Researcher: Which surface of the target, the XisI protein from Cyanobacteriota, does this minibinder cover?

Target: MDKLEHYRSCIQTLLEKYSEFQHRNEDVENQLFLDSIRDHYQLMRVGWKGLQRVYYTVLHFDIKDEKIWLQHNTTDIDVGQELIEMGIPQEDIVLGLHPPYKRPYTGYGVA

Starting binder: QPIFLQPSDPADVRRLLRRDARWFLRRFRANGRPDFTPAQARRAAYETLEAMVGGNPARRRALEAVQ

Folding the sequences together gives this model.
Amino acid sequence: MDKLEHYRSCIQTLLEKYSEFQHRNEDVENQLFLDSIRDHYQLMRVGWKGLQRVYYTVLHFDIKDEKIWLQHNTTDIDVGQELIEMGIPQEDIVLGLHPPYKRPYTGYGVA
Amino acid sequence: QPIFLQPSDPADVRRLLRRDARWFLRRFRANGRPDFTPAQARRAAYETLEAMVGGNPARRRALEAVQ
Repeated sequence: MDKLEHYRSCIQTLLEKYSEFQHRNEDVENQLFLDSIRDHYQLMRVGWKGLQRVYYTVLHFDIKDEKIWLQHNTTDIDVGQELIEMGIPQEDIVLGLHPPYKRPYTGYGVA
Repeated sequence: QPIFLQPSDPADVRRLLRRDARWFLRRFRANGRPDFTPAQARRAAYETLEAMVGGNPARRRALEAVQ
């Protein structure tokens, strides 16, 4: 399997897994946005909790420059570690959600 | 079961802050900053959350509530 096809498969598997978890509030849904042509991958929560608008990104990955960029994570899961456990080299994961000056101290790729 | 954390909810922002502060402390100490402190880690986590506000008033209010 091509390296980038492997990365796309890992991201899709991870996002599909988390899209299946449902909270008890049924007026809120999990929406997957999987663009393997442009390599943008997102899981969102969209809906209403009573009168409170629920509209936010849960996870956002891009593939760019042959690396996986974690752009957003509002879960309690270390998704970088999960990608490593799926066989992705740590240096090919960039923590885009943190500013560049912090990245050298994380052990992940710096881009 | 993962917990999804809403950035406009103060309790969830407090949880994100704690998650990131603990993560930064562990990772920085392991990767070239062995003297990194809990206070420095909390400040680093707060900076990331503040950048995520992005002009969103509800997120701003939630972040301010955890100051």

Modeller: The binder's N-terminal loop runs along the target's Thr74 to Ile77 loop and reaches Tyr18, Phe21 and Tyr56. Its helices cover the target's His98, Lys102, Tyr105 and their neighbours. All structures and outcomes here are computed, with effects judged by comparing predicted interfaces rather than by measurement. Each round applies swaps to the parent sequence, meaning the best binder so far.

Researcher: In the binder, Gln1 rests on target Phe21, while Gln6 touches target Tyr56 and hydrogen-bonds to the Arg53 backbone. Q1V+Q6I would impair recognition: true?

Modeller: True, predicted recognition is greatly impaired. Val1 only grazes target Ile77, Ile6 finds no lasting partner, and binder Pro7 leaves target Tyr56. The loop probably loses anchoring, though either swap could be responsible.

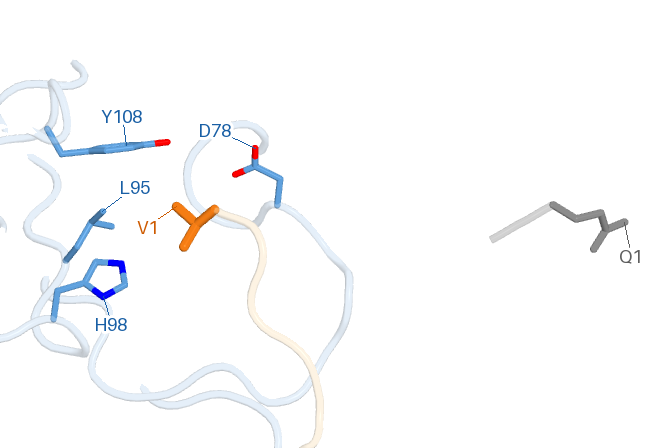
Q1V, with the old binder laid onto the new pose, the old side chain gray, the new one orange, and target Asp78, Leu95, His98 and Tyr108 blue. In every panel, a dashed line is a polar contact in that particular model; only those that persist from model to model count as bonds in the text.

Researcher: Leu16, in the binder's first helix, leans on target Thr74. Would L16V lose grip?

Modeller: Yes, its modelled grip loosens. Valine makes no stable contact, and binder Trp23 and Arg26 lose their bonds to target Asp78. A shorter, beta-branched side chain may seat the helix less well.

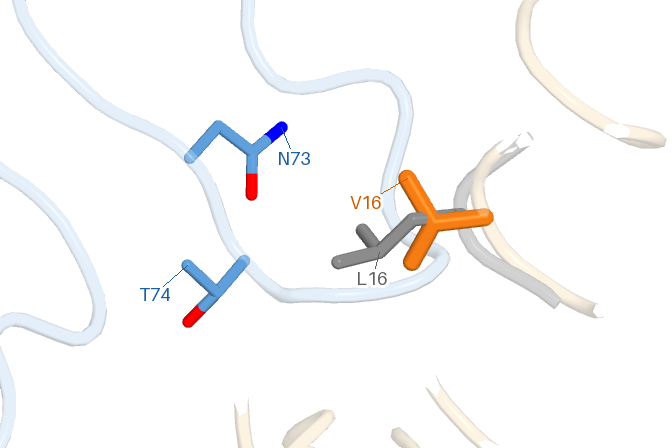
L16V beside target Asn73 and Thr74.

Researcher: Binder Phe4 sits among target Tyr18, Arg45, Val58 and Thr75, and binder Arg19 hydrogen-bonds to the target backbone at Asn73 and Thr75. Does F4W+R19Q bring stronger binding?

Modeller: No, predicted binding weakens. Trp4 adds target Phe21, His23, Asn30 and Leu43 to its neighbours. Gln19 keeps the Thr75 bond and touches target Asp76, while bonds to target Asp78 disappear elsewhere. Tryptophan's bulk might disturb the fit, but its effect isn't isolated.

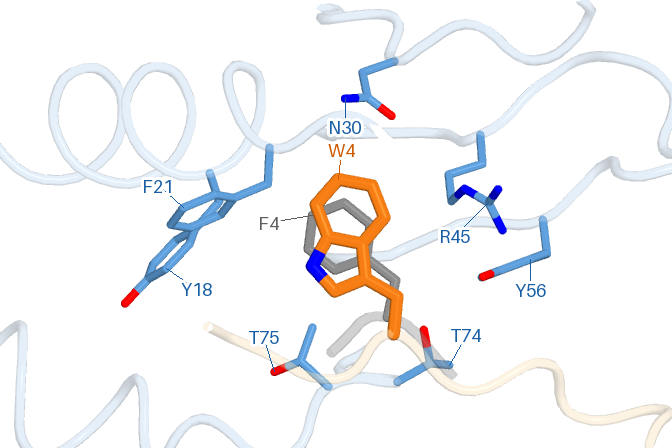
F4W among target Tyr18, Phe21, Asn30, Arg45 and Thr75.

Researcher: Binder Phe28 lies against target Lys102 and Tyr105, and binder Asn31 also meets Tyr105. With F28V+N31R, does the binder become less sticky?

Modeller: Yes, less sticky in the prediction. Val28 hardly reaches Tyr105, Arg31 lies on target Thr106 and Gly107, and binder Arg33 leaves Tyr105 too. Uncovering that ring plausibly explains the loss.

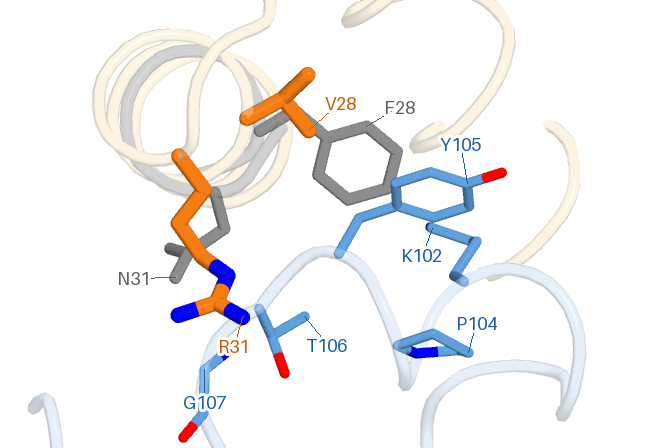
F28V+N31R near target Lys102, Tyr105, Thr106 and Gly107.

Researcher: Ala44, in the binder's second helix, hydrogen-bonds through its backbone to target Lys102. What is the expected effect of A44D?

Modeller: It is expected to enhance binding, and joins the parent sequence. Asp44 keeps that bond, rests against Lys102 and forms a salt bridge with it, although binder Thr48 loses its hydrogen bonds. A side chain that reaches the lysine probably helps.

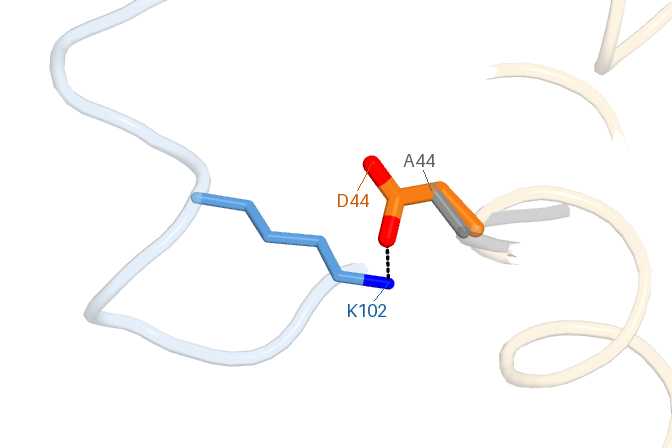
A44D with target Lys102.

Researcher: Binder Gln1 touches target Phe21, and binder Leu5 pairs backbone to backbone with target Thr74. Q1K+L5F would impair recognition: true?

Modeller: Not true; predicted recognition improves, and both swaps are kept. Lys1 still touches Phe21, while Phe5 retains the pairing and covers target Thr74, Thr75 and Asp76. The ring may shelter that pairing, outweighing lost contacts such as binder Leu16's, but Lys1 could contribute too.

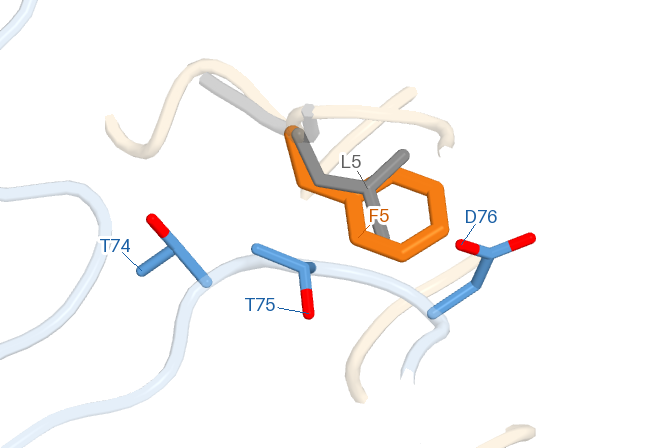
L5F alongside target Thr74, Thr75 and Asp76.

Researcher: Phe24, in the binder's first helix, contacts target His98. Would the F24L variant lose grip?

Modeller: Yes, its computed grip loosens. Leu24 only brushes His98, and binder Trp23 loses that contact too. An aromatic face seems to suit the histidine better.

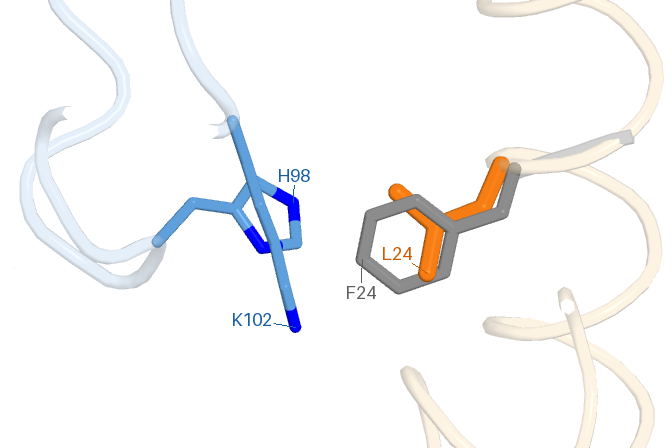
F24L near target His98 and Lys102.

Researcher: Binder Phe4 occupies the target's Tyr18 pocket, and binder Phe24 meets target His98. Does F4M+F24I bind more strongly than the parent sequence?

Modeller: No, modelled binding weakens. Met4 keeps target Tyr18, Arg45 and Val58 and bonds through its backbone to Tyr56, but loses His23 and Thr75. Ile24 still meets His98, whereas binder Trp23 doesn't. Losing either ring could account for the decline.

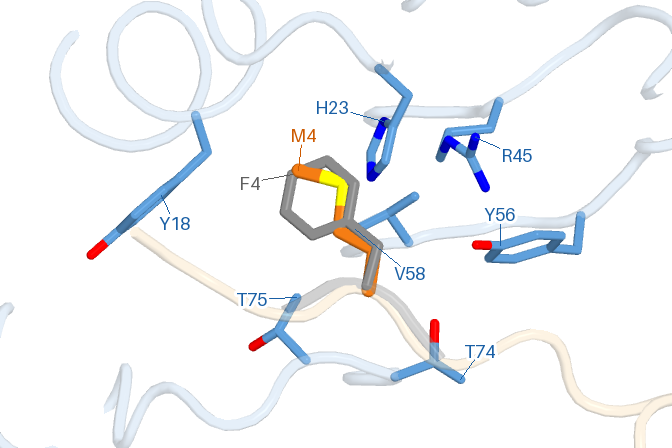
F4M among target Tyr18, His23, Arg45, Tyr56, Val58 and Thr75.

Researcher: Binder Arg19 bonds to the target backbone at Asn73 and Thr75, and binder Met52 rests on target His72. Is R19M+M52Q less sticky?

Modeller: No, it is predicted to be about equally sticky, so the parent sequence stays. Met19 trades the hydrogen bonds for contact with target Asp76, and Gln52 remains on His72. Those bonds appear replaceable.

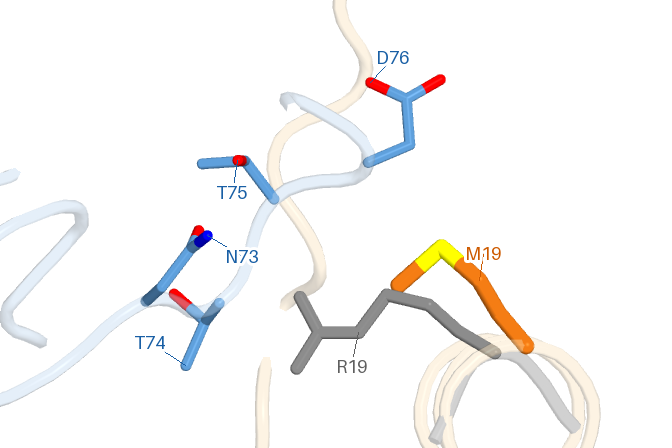
R19M beside target Asn73, Thr74, Thr75 and Asp76.

Researcher: Binder Phe5 covers target Thr74 to Asp76, and binder Pro7 touches target Tyr56. What should I expect from F5Y+P7M?

Modeller: Essentially no effect on predicted binding, and neither swap is kept. Tyr5 covers the same stretch with an added backbone bond to Thr74, while Met7 has no settled contact. Either ring seems acceptable at position 5.

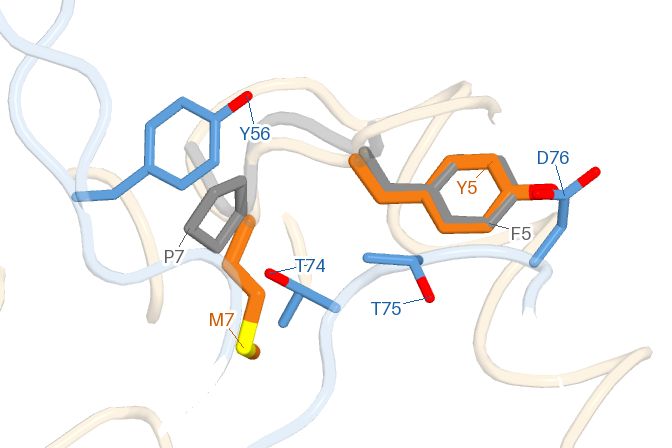
F5Y+P7M with target Tyr56, Thr74, Thr75 and Asp76.

Researcher: Binder Gln6 engages target Arg53 and Tyr56, and binder Phe28 engages target Lys102 and Tyr105. Q6F+F28M would impair recognition: true?

Modeller: True, predicted recognition suffers severely. The binder cannot be placed reliably on the target, so there are no trustworthy contacts to explain why.

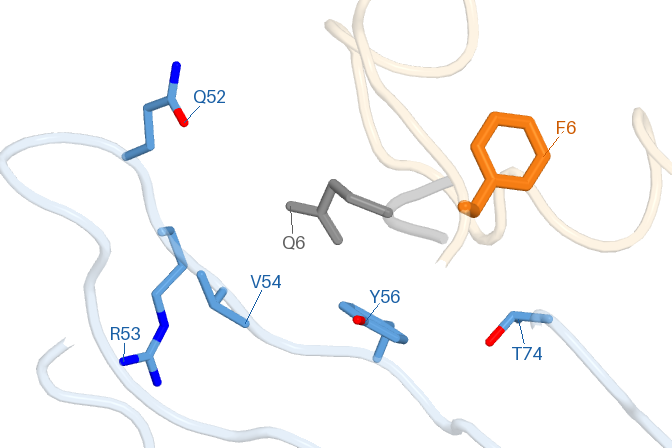
Q6F with target Arg53, Val54, Tyr56 and Thr74.

Researcher: Binder Thr48 only skims target His98, while binder Phe28 spans target Lys102 and Tyr105. Would F28L+T48R lose grip?

Modeller: Yes, its modelled grip loosens sharply. Leu28 holds Tyr105 but loses Lys102, Arg48 meets target Leu97, and binder Trp23 leaves His98. The missing ring may matter, as may a bulky positive residue near the target's lysine.

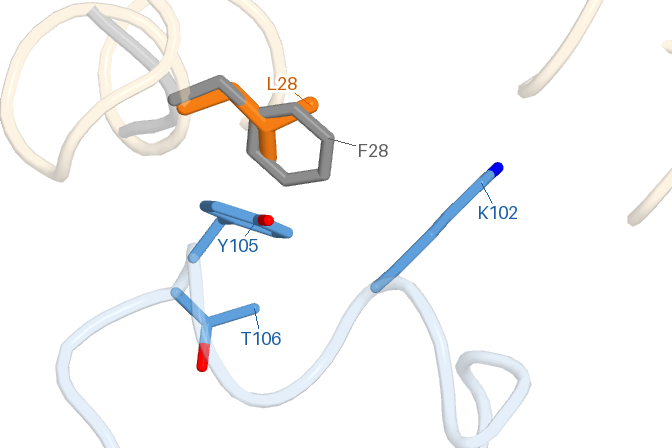
F28L near target Lys102, Tyr105 and Thr106.

Researcher: Binder Pro2 nestles among target Tyr18, Phe21 and Ile77, and binder Phe5 lies along target Thr74 to Asp76. Does P2Y+F5Q bring stronger binding?

Modeller: No, predicted binding is far weaker. Tyr2 takes over Asp76 from binder Ile3, which moves into proline's former site, and Gln5 loses the backbone pairing with Thr74. The loop appears to slip by one residue.

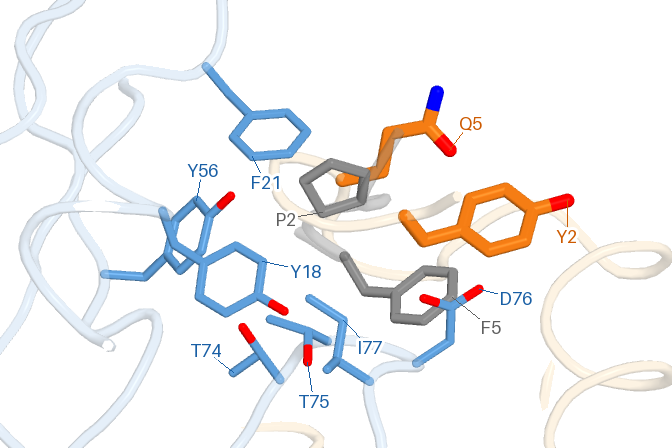
P2Y+F5Q with target Tyr18, Phe21, Thr74, Asp76 and Ile77.

Researcher: Binder Phe4 fills the pocket by target Tyr18 and Arg45, and binder Phe5 pairs with target Thr74. With F4Y+F5Q, is the binder less sticky?

Modeller: Yes, much less sticky as modelled. The binder shifts: Tyr4 loses Arg45, Gln5 has no persistent contact, and Pro2 leaves its site. Both designs with Gln5 displace the loop, suggesting that glutamine holds it poorly, though each carries another swap.

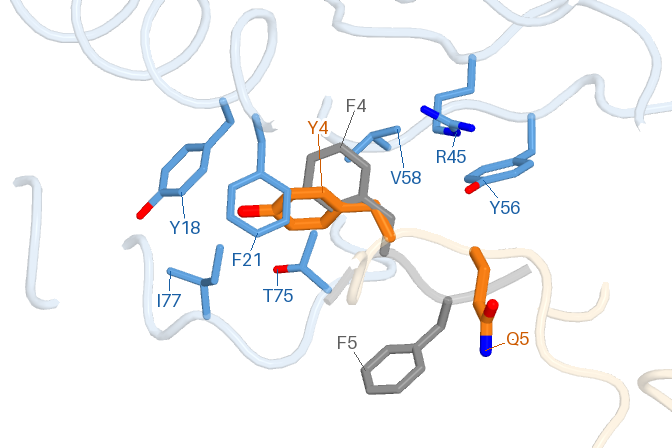
F4Y+F5Q among target Tyr18, Arg45, Val58, Thr75 and Ile77.

Researcher: Binder Pro7 sits against target Tyr56. What is the expected effect of P7V?

Modeller: It is expected to diminish binding. Val7 merely grazes target Thr74, and binder Arg19 loses its bond to target Asn73. Earlier variants give up these contacts without penalty, so the contacts don't fully explain this result.

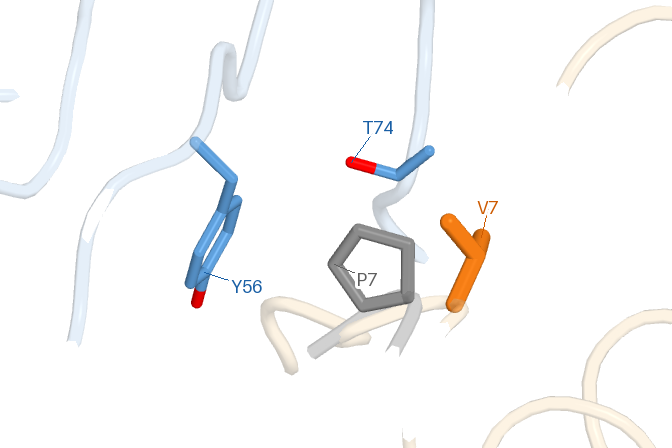
P7V near target Tyr56 and Thr74.

Researcher: Binder Asp44 lies against target Lys102 in a salt bridge. The reversal D44A would impair recognition: true?

Modeller: True, predicted recognition is impaired. Ala44 offers only a backbone bond to Lys102. Hydrogen bonds from binder Glu47 and Thr48 return, but apparently don't compensate for the lost side-chain contact.

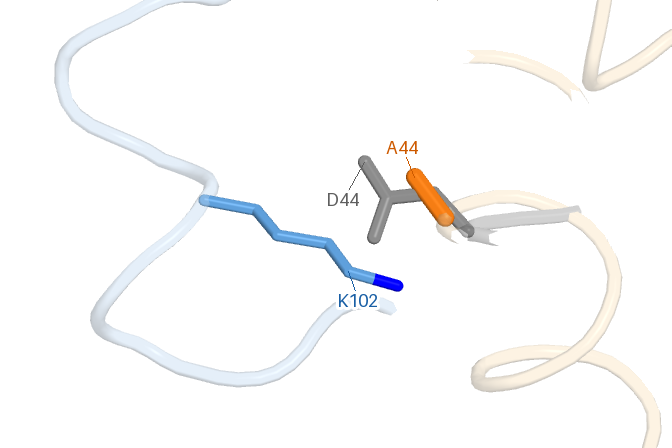
D44A with target Lys102.

Researcher: Binder Ile3 pairs its backbone with target Asp76, and binder Gln6 touches target Tyr56 and bonds to the Arg53 backbone. Would I3V+Q6D lose grip?

Modeller: No, its predicted grip tightens, and both swaps enter the parent sequence. Val3 keeps the Asp76 bonds, and Asp6 keeps Tyr56 without the Arg53 bond. Target Thr74 gains a backbone bond from binder Phe5 and contact with binder Leu16. Smaller side chains may let the loop settle, though neither swap can be credited alone.

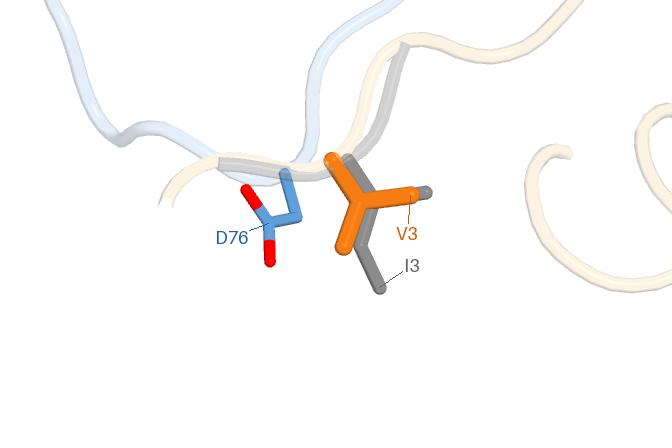
I3V beside target Asp76.

Researcher: Binder Lys1 now only brushes target Phe21 and Asp76, and binder Asn31 touches target Tyr105. Does K1W+N31T bring stronger binding?

Modeller: No, computed binding weakens. Trp1 lies on target Phe21 and His23, and Thr31 adds a hydrogen bond to the Tyr105 backbone. These apparent gains leave the decline unexplained.

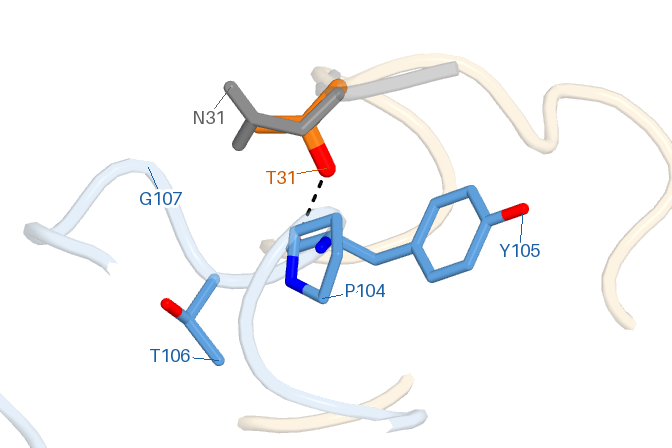
N31T near target Pro104, Tyr105, Thr106 and Gly107.

Researcher: Binder Val3 pairs with target Asp76, and binder Asp44 forms a salt bridge with target Lys102. What is the expected effect of V3R+D44F?

Modeller: Binding is expected to stay about the same, so the parent sequence stands. Arg3 preserves the backbone bonds, and Phe44 rests on Lys102 without a salt bridge. Packing against the lysine may substitute for charge pairing, unless Arg3 offsets a loss.

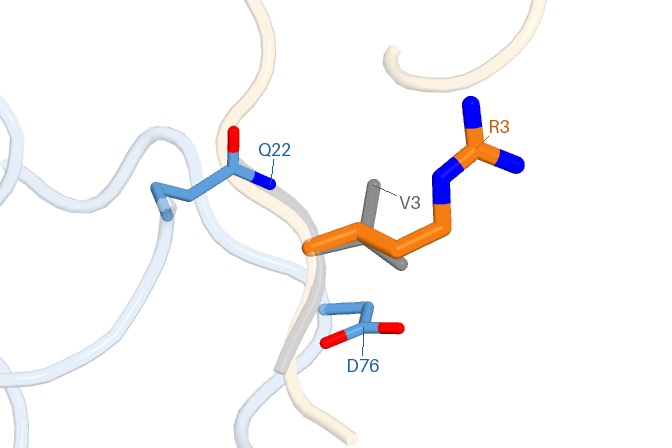
V3R with target Gln22 and Asp76.

Researcher: Which design is best overall?

Modeller: The one carrying Q1K+I3V+L5F+Q6D+A44D. It is predicted to bind far better than the starting binder, with a confidently modelled interface.

Final binder: KPVFFDPSDPADVRRLLRRDARWFLRRFRANGRPDFTPAQARRDAYETLEAMVGGNPARRRALEAVQ

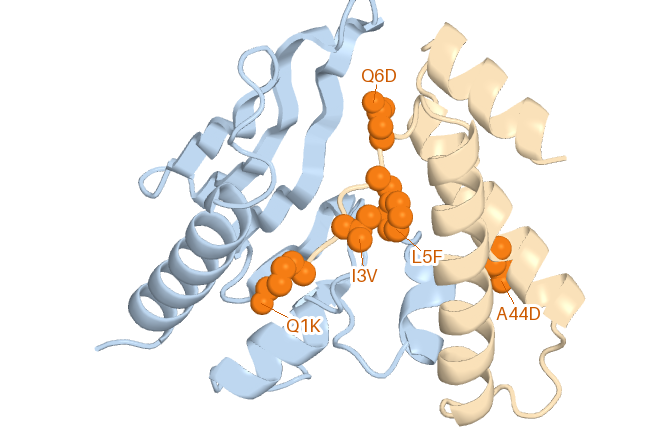
The whole final complex, with the target pale blue, the binder pale orange, and side chains that differ from the start as orange spheres.

Researcher: What does this target want from a binder?

Modeller: The predictions favor a loop whose backbone pairs with target Asp76 and Thr74 through binder positions 3 and 5. Position 3 seems tolerant of different side chains, whereas position 5 does best with an aromatic ring. Binder Pro2 and Phe4 fill the surface around target Tyr18, while a small polar residue at position 6 and proline at 7 meet target Tyr56.

On the helices, they favor binder Leu16 by target Thr74, binder Trp23 and Phe24 around target His98, and binder Phe28 across target Lys102 and Tyr105. Position 44 benefits from a side chain that reaches target Lys102, with aspartate the best supported.

They disfavor valine at 7 or 16, leucine at 24 and alanine at 44. Paired swaps also caution against replacing binder Phe4 or Phe28, or placing glutamine at 5, a large hydrophobic residue at 6 or arginine at 48. Extra contact alone is a poor guide: the designs with tryptophan at 1 or 4 touch more of the target there, yet are predicted to bind less well.